# Mutating a nanobody against a bacterial B12-binding domain

Target, a bacterial B12-binding domain-containing protein: MTTTERKIRVLLAKSDMDAHERGIRYIAQALREAGMEVIFIRYRIIDEVVPVALQEDVDVIGLSSYSPGLIYEMSRVKEMLQEQKVEDILLLAGGTIPGTMASRLIEMGVEGVFGAGSPVEDIMECIRTKVRKRSI

Starting nanobody: QVQLQESGGGLVQAGGSLRLSCAASGNTSSINRMGWYRQAPGKEREFVAGILGRYTFYADSVKGRFTISRDNAKNTVYLQMNSLKPEDTAVYYCAADNFRLFEEYWGQGTQVTVSS

Predicted starting complex, target first:
């Protein structure tokens, strides 16, 4: 294809209060090597995530969390996207996610939940198959 | 390669106002987001206000009293602090980040002291 395709753009977000960064940085590196654009933020309040996602025109939001507040944070992200009438951003969750939390995230419409030890290839495949804002 | 310099701190009476400035220099086109944090003695550094394009964000403790703004021509961010309280006494830090390089930049801080 002679026309440059728009790269899949991924926002990876974690709380500024959370010290865990090695896993998300590894994932960011792998996604870039796979040809995606990656934006990383440490959010000070969860309400920053959707404005960043909209300003940067992302295809994917991945929240990384090692805390029980992830359900609240994801519900807030979904609420803000609905208020902006945005339906085409893929939502993913990662980190230390107990099975009951993973089930609740899936029921909320989170399309990929990835715990510790998930192969990065599974994350890539989820993104490639489910992203809706691709130029194709 | 981004340097941040705060100014405008000082001593003020409760109920008074101050305006802080944060001038950015160096590779300022790489800055995506800017904001203010503060740290009182013996406490952890806490978020105060942030600016991202047209969006502004405030900690609950300062909402309605503080206003963040930006002058893009000067690469400068301002924090207008009104109705100051003794609890606002802290060193105030300017911060900036680059979303693609995953980098944070910090100023040296400016002291704000609010006397009762």
């Amino acid at each position: 294809m002679t026309t440059t395709e728009r790269k899949i753009r991924v926002l990876l977000a974690k709380s500024d209060m959370d010290a865990h960064e090695r896993g998300i940085r590894y994932i960011a590196q792998a996604l870039r090597e796979a040809g995606m654009e990656v934006i990383f933020i440490r959010y000070r309040i969860i309400d920053e995530v959707v404005p960043v996602a909209l300003q940067e025109d992302v295809d994917v939001i991945g929240l990384s969390s090692y805390s029980p507040g992830l359900i609240y944070e994801m519900s807030r992200v979904k609420e803000m996207l609905q208020e902006q009438k945005v339906e085409d951003i893929l939502l993913l969750a990662g980190g230390t996610i107990p099975g009951t939390m993973a089930s609740r995230l899936i029921e909320m419409g989170v399309e990929g939940v990835f715990g510790a030890g998930s192969p990065v290839e599974d994350i890539m495949e989820c993104i490639r198959t489910k992203v809706r804002k691709r130029s194709i | 390669q981004v340097q941040l310099q705060e100014s405008g701190g000082g001593l003020v009476q409760a109920g008074g106002s101050l305006r802080l400035s944060c001038a950015a220099s160096g590779n300022t086109s790489s800055i995506n987001r800017m904001g203010w944090y503060r740290q009182a003695p013996g406490k952890e550094r806490e978020f105060v206000a942030g600016i991202l394009g047209r969006y502004t964000f405030y900690a609950d403790s300062v909402k309605g009293r503080f206003t963040i703004s930006r002058d893009n021509a000067k690469n400068t961010v301002y924090l207008q602090m009104n109705s100051l309280k003794p609890e606002d006494t802290a060193v105030y830090y300017c911060a900036a980040d680059n979303f693609r390089l995953f980098e944070e930049y910090w100023g040296q801080g400016t002291q704000v002291t609010v006397s009762s």

The site spans target strand residues V38 to R42, the loop at R44 and I45, and helical surfaces around R25 to R32 and D47 to E56. All three nanobody CDRs and part of the framework meet it. Numbering is sequential along each chain, not by an antibody scheme.

All structures and binding changes here are computed predictions, not observations. Each design is compared with the parent sequence, the best one so far.

## R100→N

Binder R100, in CDR3, forms a salt bridge with target E56, packs on I39 and hydrogen-bonds through its backbone to R32, close to the like-charged R9. With asparagine, the design ranks worse. The new residue only grazes target R32, V38 and I39, probably lacking the length and charge to engage E56.

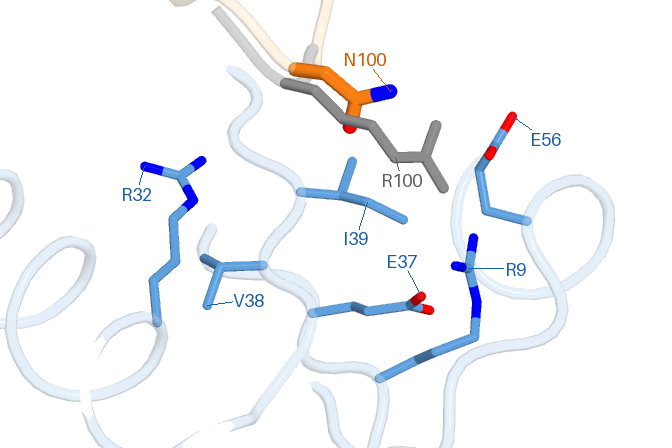
R100→N near target R32, I39 and E56, with the old side chain gray, the new one orange and target residues blue. Throughout, dashed lines are the polar contacts of just the one model drawn; only those that persist from model to model count as bonds in the text.

## F102→V

In CDR3, binder F102 lies against target R25, A28, R32 and F40, with a backbone hydrogen bond to R25. The modelled interface deteriorates sharply. Valine keeps only the F40 contact, and binder R100 loses its bond to target R32. A short, branched side chain seems unable to span this patch.

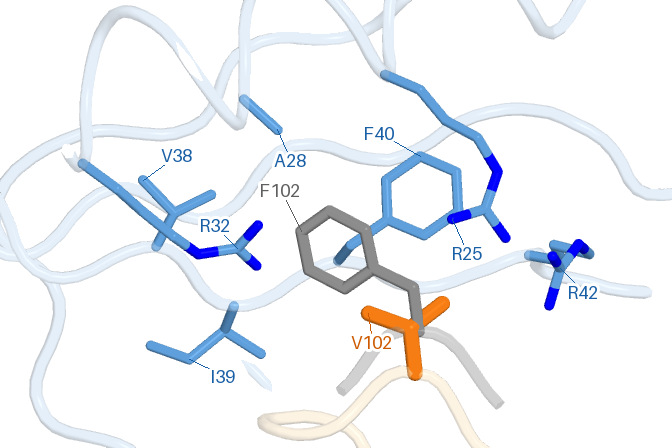
F102→V with target R25, A28, R32 and F40.

## L52→F

Binder L52, in CDR2, rests on target P51, V52 and Q55. Phenylalanine is expected to enhance affinity, and this design becomes the parent sequence. The ring keeps V52 and Q55 but leaves P51. Its broad face may cover the helix better, though the contacts alone do not explain the gain.

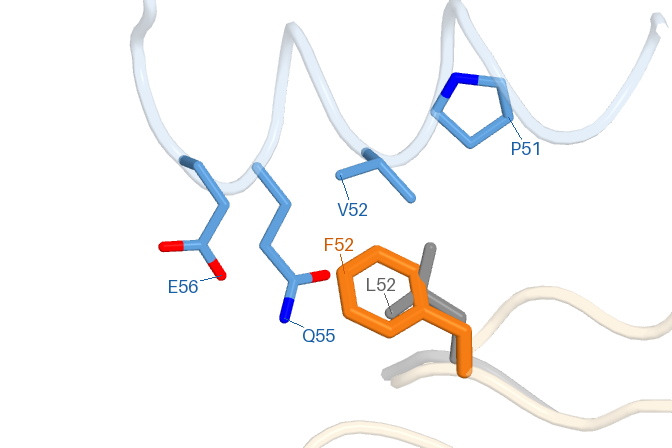
L52→F beside target P51, V52 and Q55.

## G53→A

Neighboring binder G53 has no lasting contact with the target. The alanine design ranks better and is carried forward, so the parent sequence now holds L52→F/G53→A. The added methyl packs on target Q55 and may also stiffen CDR2, apparently outweighing the loss of packing between binder F102 and target R32.

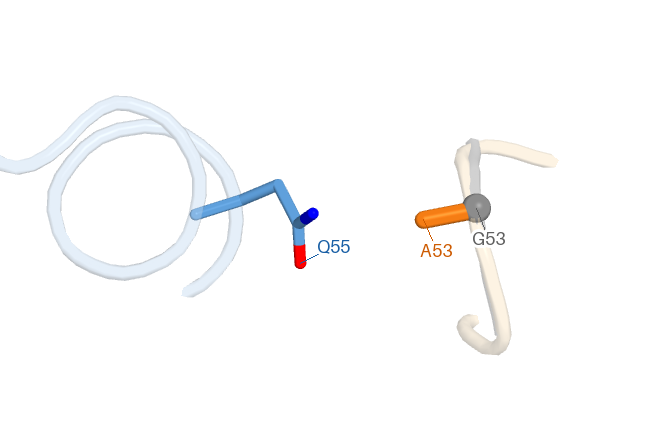
G53→A next to target Q55.

## R33→K

From CDR1, binder R33 packs on target I41, hydrogen-bonds to the R42 backbone and pairs with E48, near the like-charged R44. Lysine is predicted to be strongly deleterious. The hydrogen bond and salt bridge survive, but the I41 packing goes, as does that of binder F99 on target E56. Charge alone appears insufficient, and arginine's flat guanidinium group may fit better.

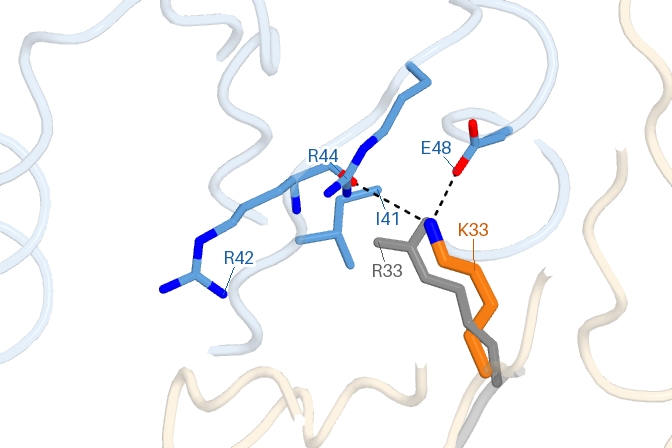
R33→K among target I41, R42, R44 and E48.

## Y55→W

Binder Y55, in CDR2, packs on target P51. Tryptophan is predicted to be neutral, leaving the parent sequence unchanged. The larger ring keeps P51 and also reaches target Q55, which suggests that there is room here but little reward for filling it.

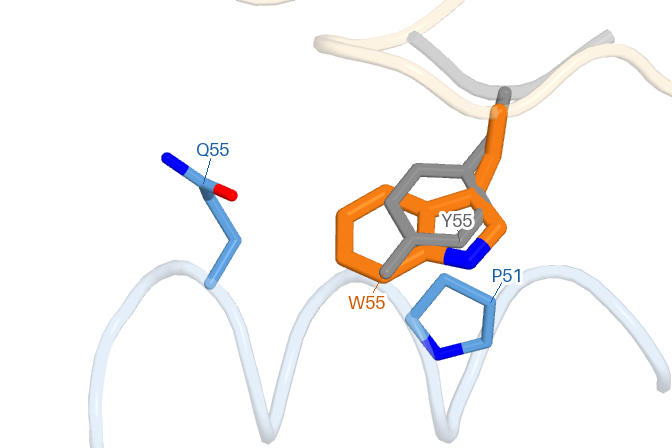
Y55→W with target P51 and Q55.

## R100→P

This mutation replaces the binder arginine that touches target R32, I39 and E56. The design ranks far worse, and no reliable bound arrangement emerges. Like asparagine, proline cannot form the salt bridge, and its constrained backbone may also distort CDR3.

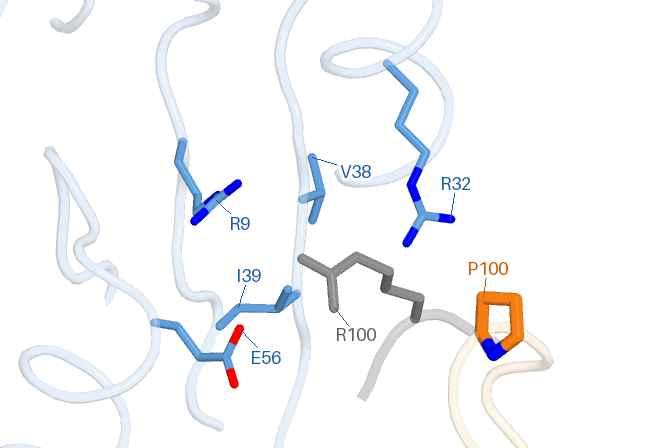
R100→P laid onto the parent's pose, near target R32, I39 and E56.

## R33→W

Tryptophan replaces the binder arginine that links target I41, R42 and E48. The mutation is expected to reduce affinity greatly. The nanobody adopts a different pose, with its W33 against target R104 and E107. A bulky, uncharged ring probably cannot fit the original position or satisfy target E48.

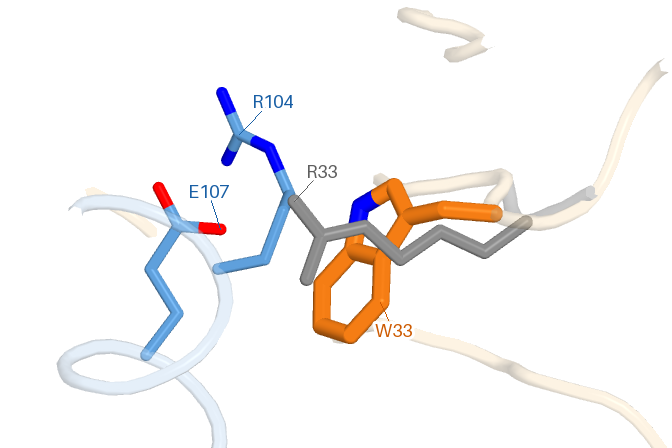
R33→W near target R104 and E107, with the old binder laid onto the new pose.

## F102→Q

In the current parent sequence, binder F102 packs on target R25, A28 and F40 and retains its backbone bond to R25. Glutamine is expected to hurt. It holds only F40, and the backbone hydrogen bond between binder F99 and target F40 disappears. A flexible polar side chain seems a poor substitute for the ring.

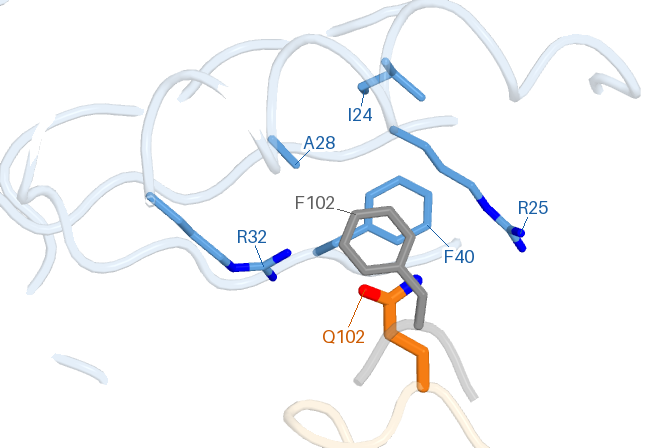
F102→Q facing target R25, A28 and F40.

## F102→H

Histidine puts a smaller, polar ring where binder F102 meets target R25, A28 and F40. This design ranks worse. It keeps F40 and hydrogen-bonds to target R25 and R32, while binder R100 gains a salt bridge with target E37. These polar contacts apparently do not repay the lost packing on R25 and A28.

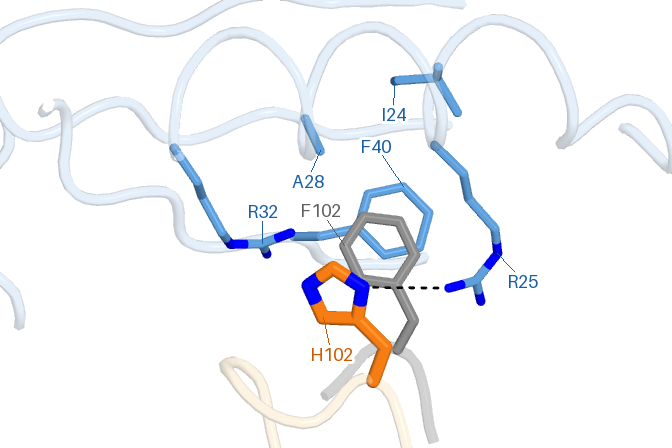
F102→H with target R25, A28, R32 and F40.

## G50→I

Binder G50, in CDR2, only brushes target R44. With isoleucine, the modelled interface deteriorates. The side chain scarcely reaches target E48, and binder F57 loses its packing on target I45. The added bulk may disturb its neighbors without finding a useful contact.

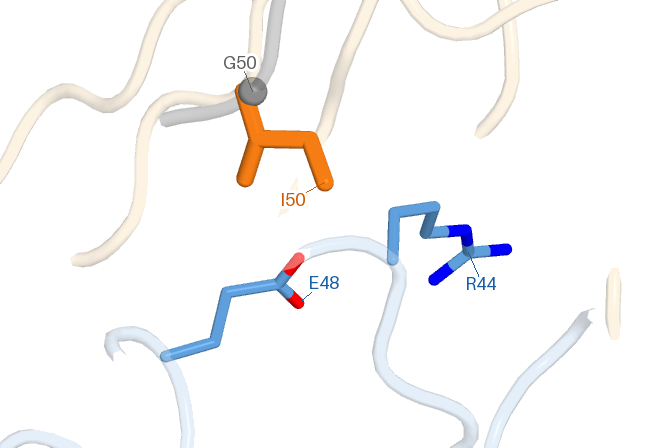
G50→I near target R44 and E48.

## F99→I

Binder F99, in CDR3, packs on target I39, I41, V52 and E56, while its backbone hydrogen-bonds to that of F40. Isoleucine is predicted to be highly deleterious. It loses I39 and the backbone bond, and nearby binder R100, F102 and E104 shed contacts too. The phenyl ring likely seats the whole loop against the target strand.

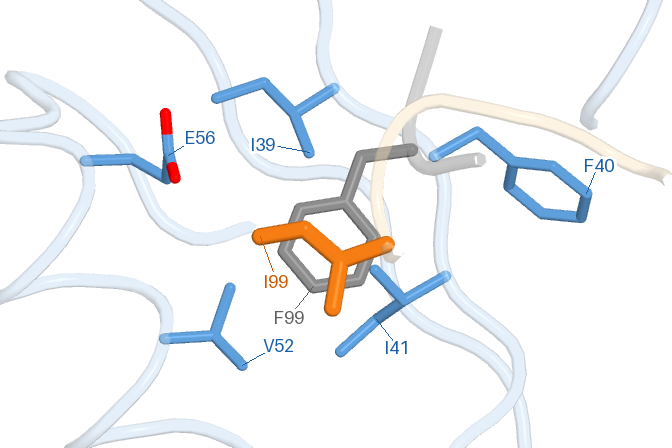
F99→I among target I39, F40, I41, V52 and E56.

## F102→L

Leucine offers a nonpolar replacement for the binder ring on target R25, A28 and F40. A drop in affinity is expected. Packing on R25 and F40 remains, but A28 and the backbone bond to R25 are lost. As with valine, glutamine and histidine, binder E104 also stops packing on target R42. Both size and nonpolar character appear to matter.

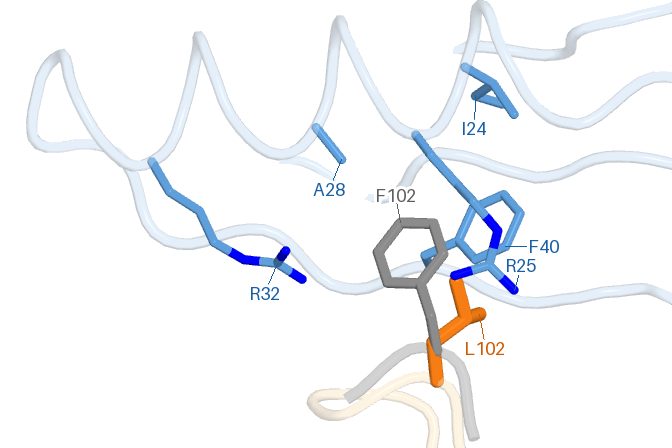
F102→L against target R25, A28 and F40.

## Y55→M

Methionine replaces the binder tyrosine lying on target P51. The design ranks worse. The P51 contact persists, so the contacts offer no clear explanation. Since tryptophan is tolerated, a flat aromatic face may suit the proline better than a flexible chain.

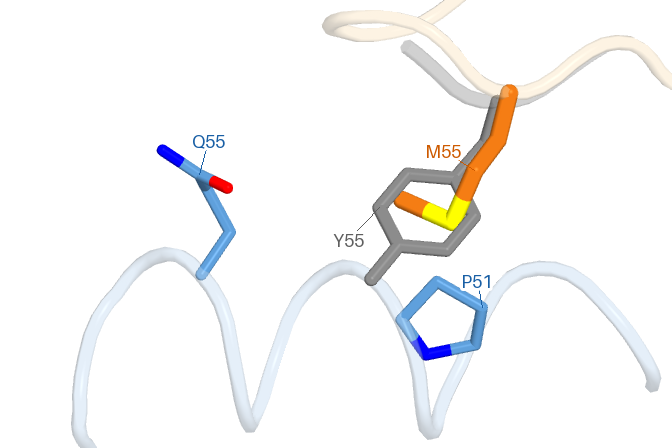
Y55→M beside target P51 and Q55.

## F99→K

This mutation puts a charge where binder F99 meets target I39, I41, V52 and E56. It is expected to hurt badly, and the complex cannot be placed with confidence. Despite the nearby target E56, this largely nonpolar patch probably disfavors a lysine, which like isoleucine lacks the ring's broad surface.

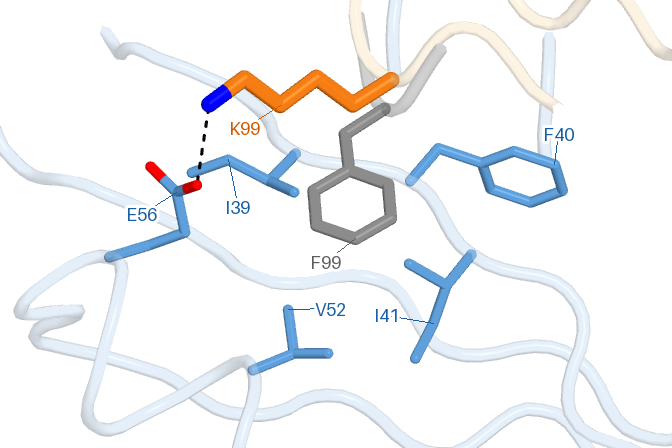
F99→K with target I39, F40, I41, V52 and E56.

## The resulting design

The best design carries L52→F/G53→A. It ranks far better than the starting nanobody, and its interface is predicted with confidence.

Final sequence: QVQLQESGGGLVQAGGSLRLSCAASGNTSSINRMGWYRQAPGKEREFVAGIFARYTFYADSVKGRFTISRDNAKNTVYLQMNSLKPEDTAVYYCAADNFRLFEEYWGQGTQVTVSS

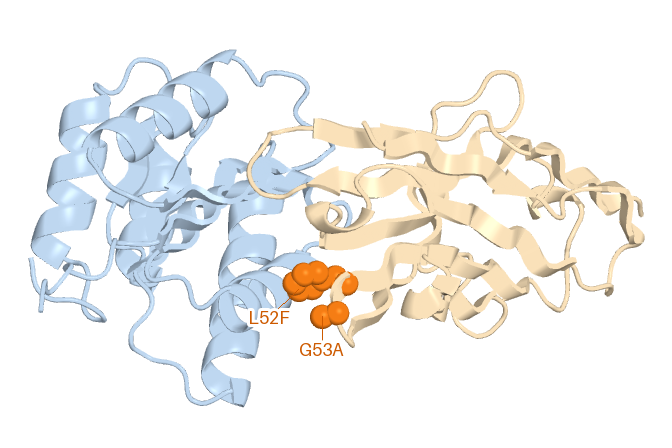
The whole final complex, target pale blue and binder pale orange, with side chains that differ from the start as orange spheres.

## What this target wants

The predictions favor phenylalanine at binder position 99, between the target's strand and V52, and at 102, across target R25, A28 and F40. They favor arginine at binder 33, facing target I41, R42 and E48, and at 100, reaching target E56. Every replacement tried at these positions ranks worse.

Along the target helix from P51 to Q55, the preference is for phenylalanine at binder 52, alanine at 53, and tyrosine or tryptophan at 55. Binder Y37 and F47 on target R44, binder F57 on target I45 to P51, and the salt bridge from binder E104 to target R42 complete the modelled interface, though none is tested by mutation.

The predictions argue against shrinking the CDR3 rings or making them polar, exchanging either arginine (even for lysine at 33), and adding bulk at binder G50.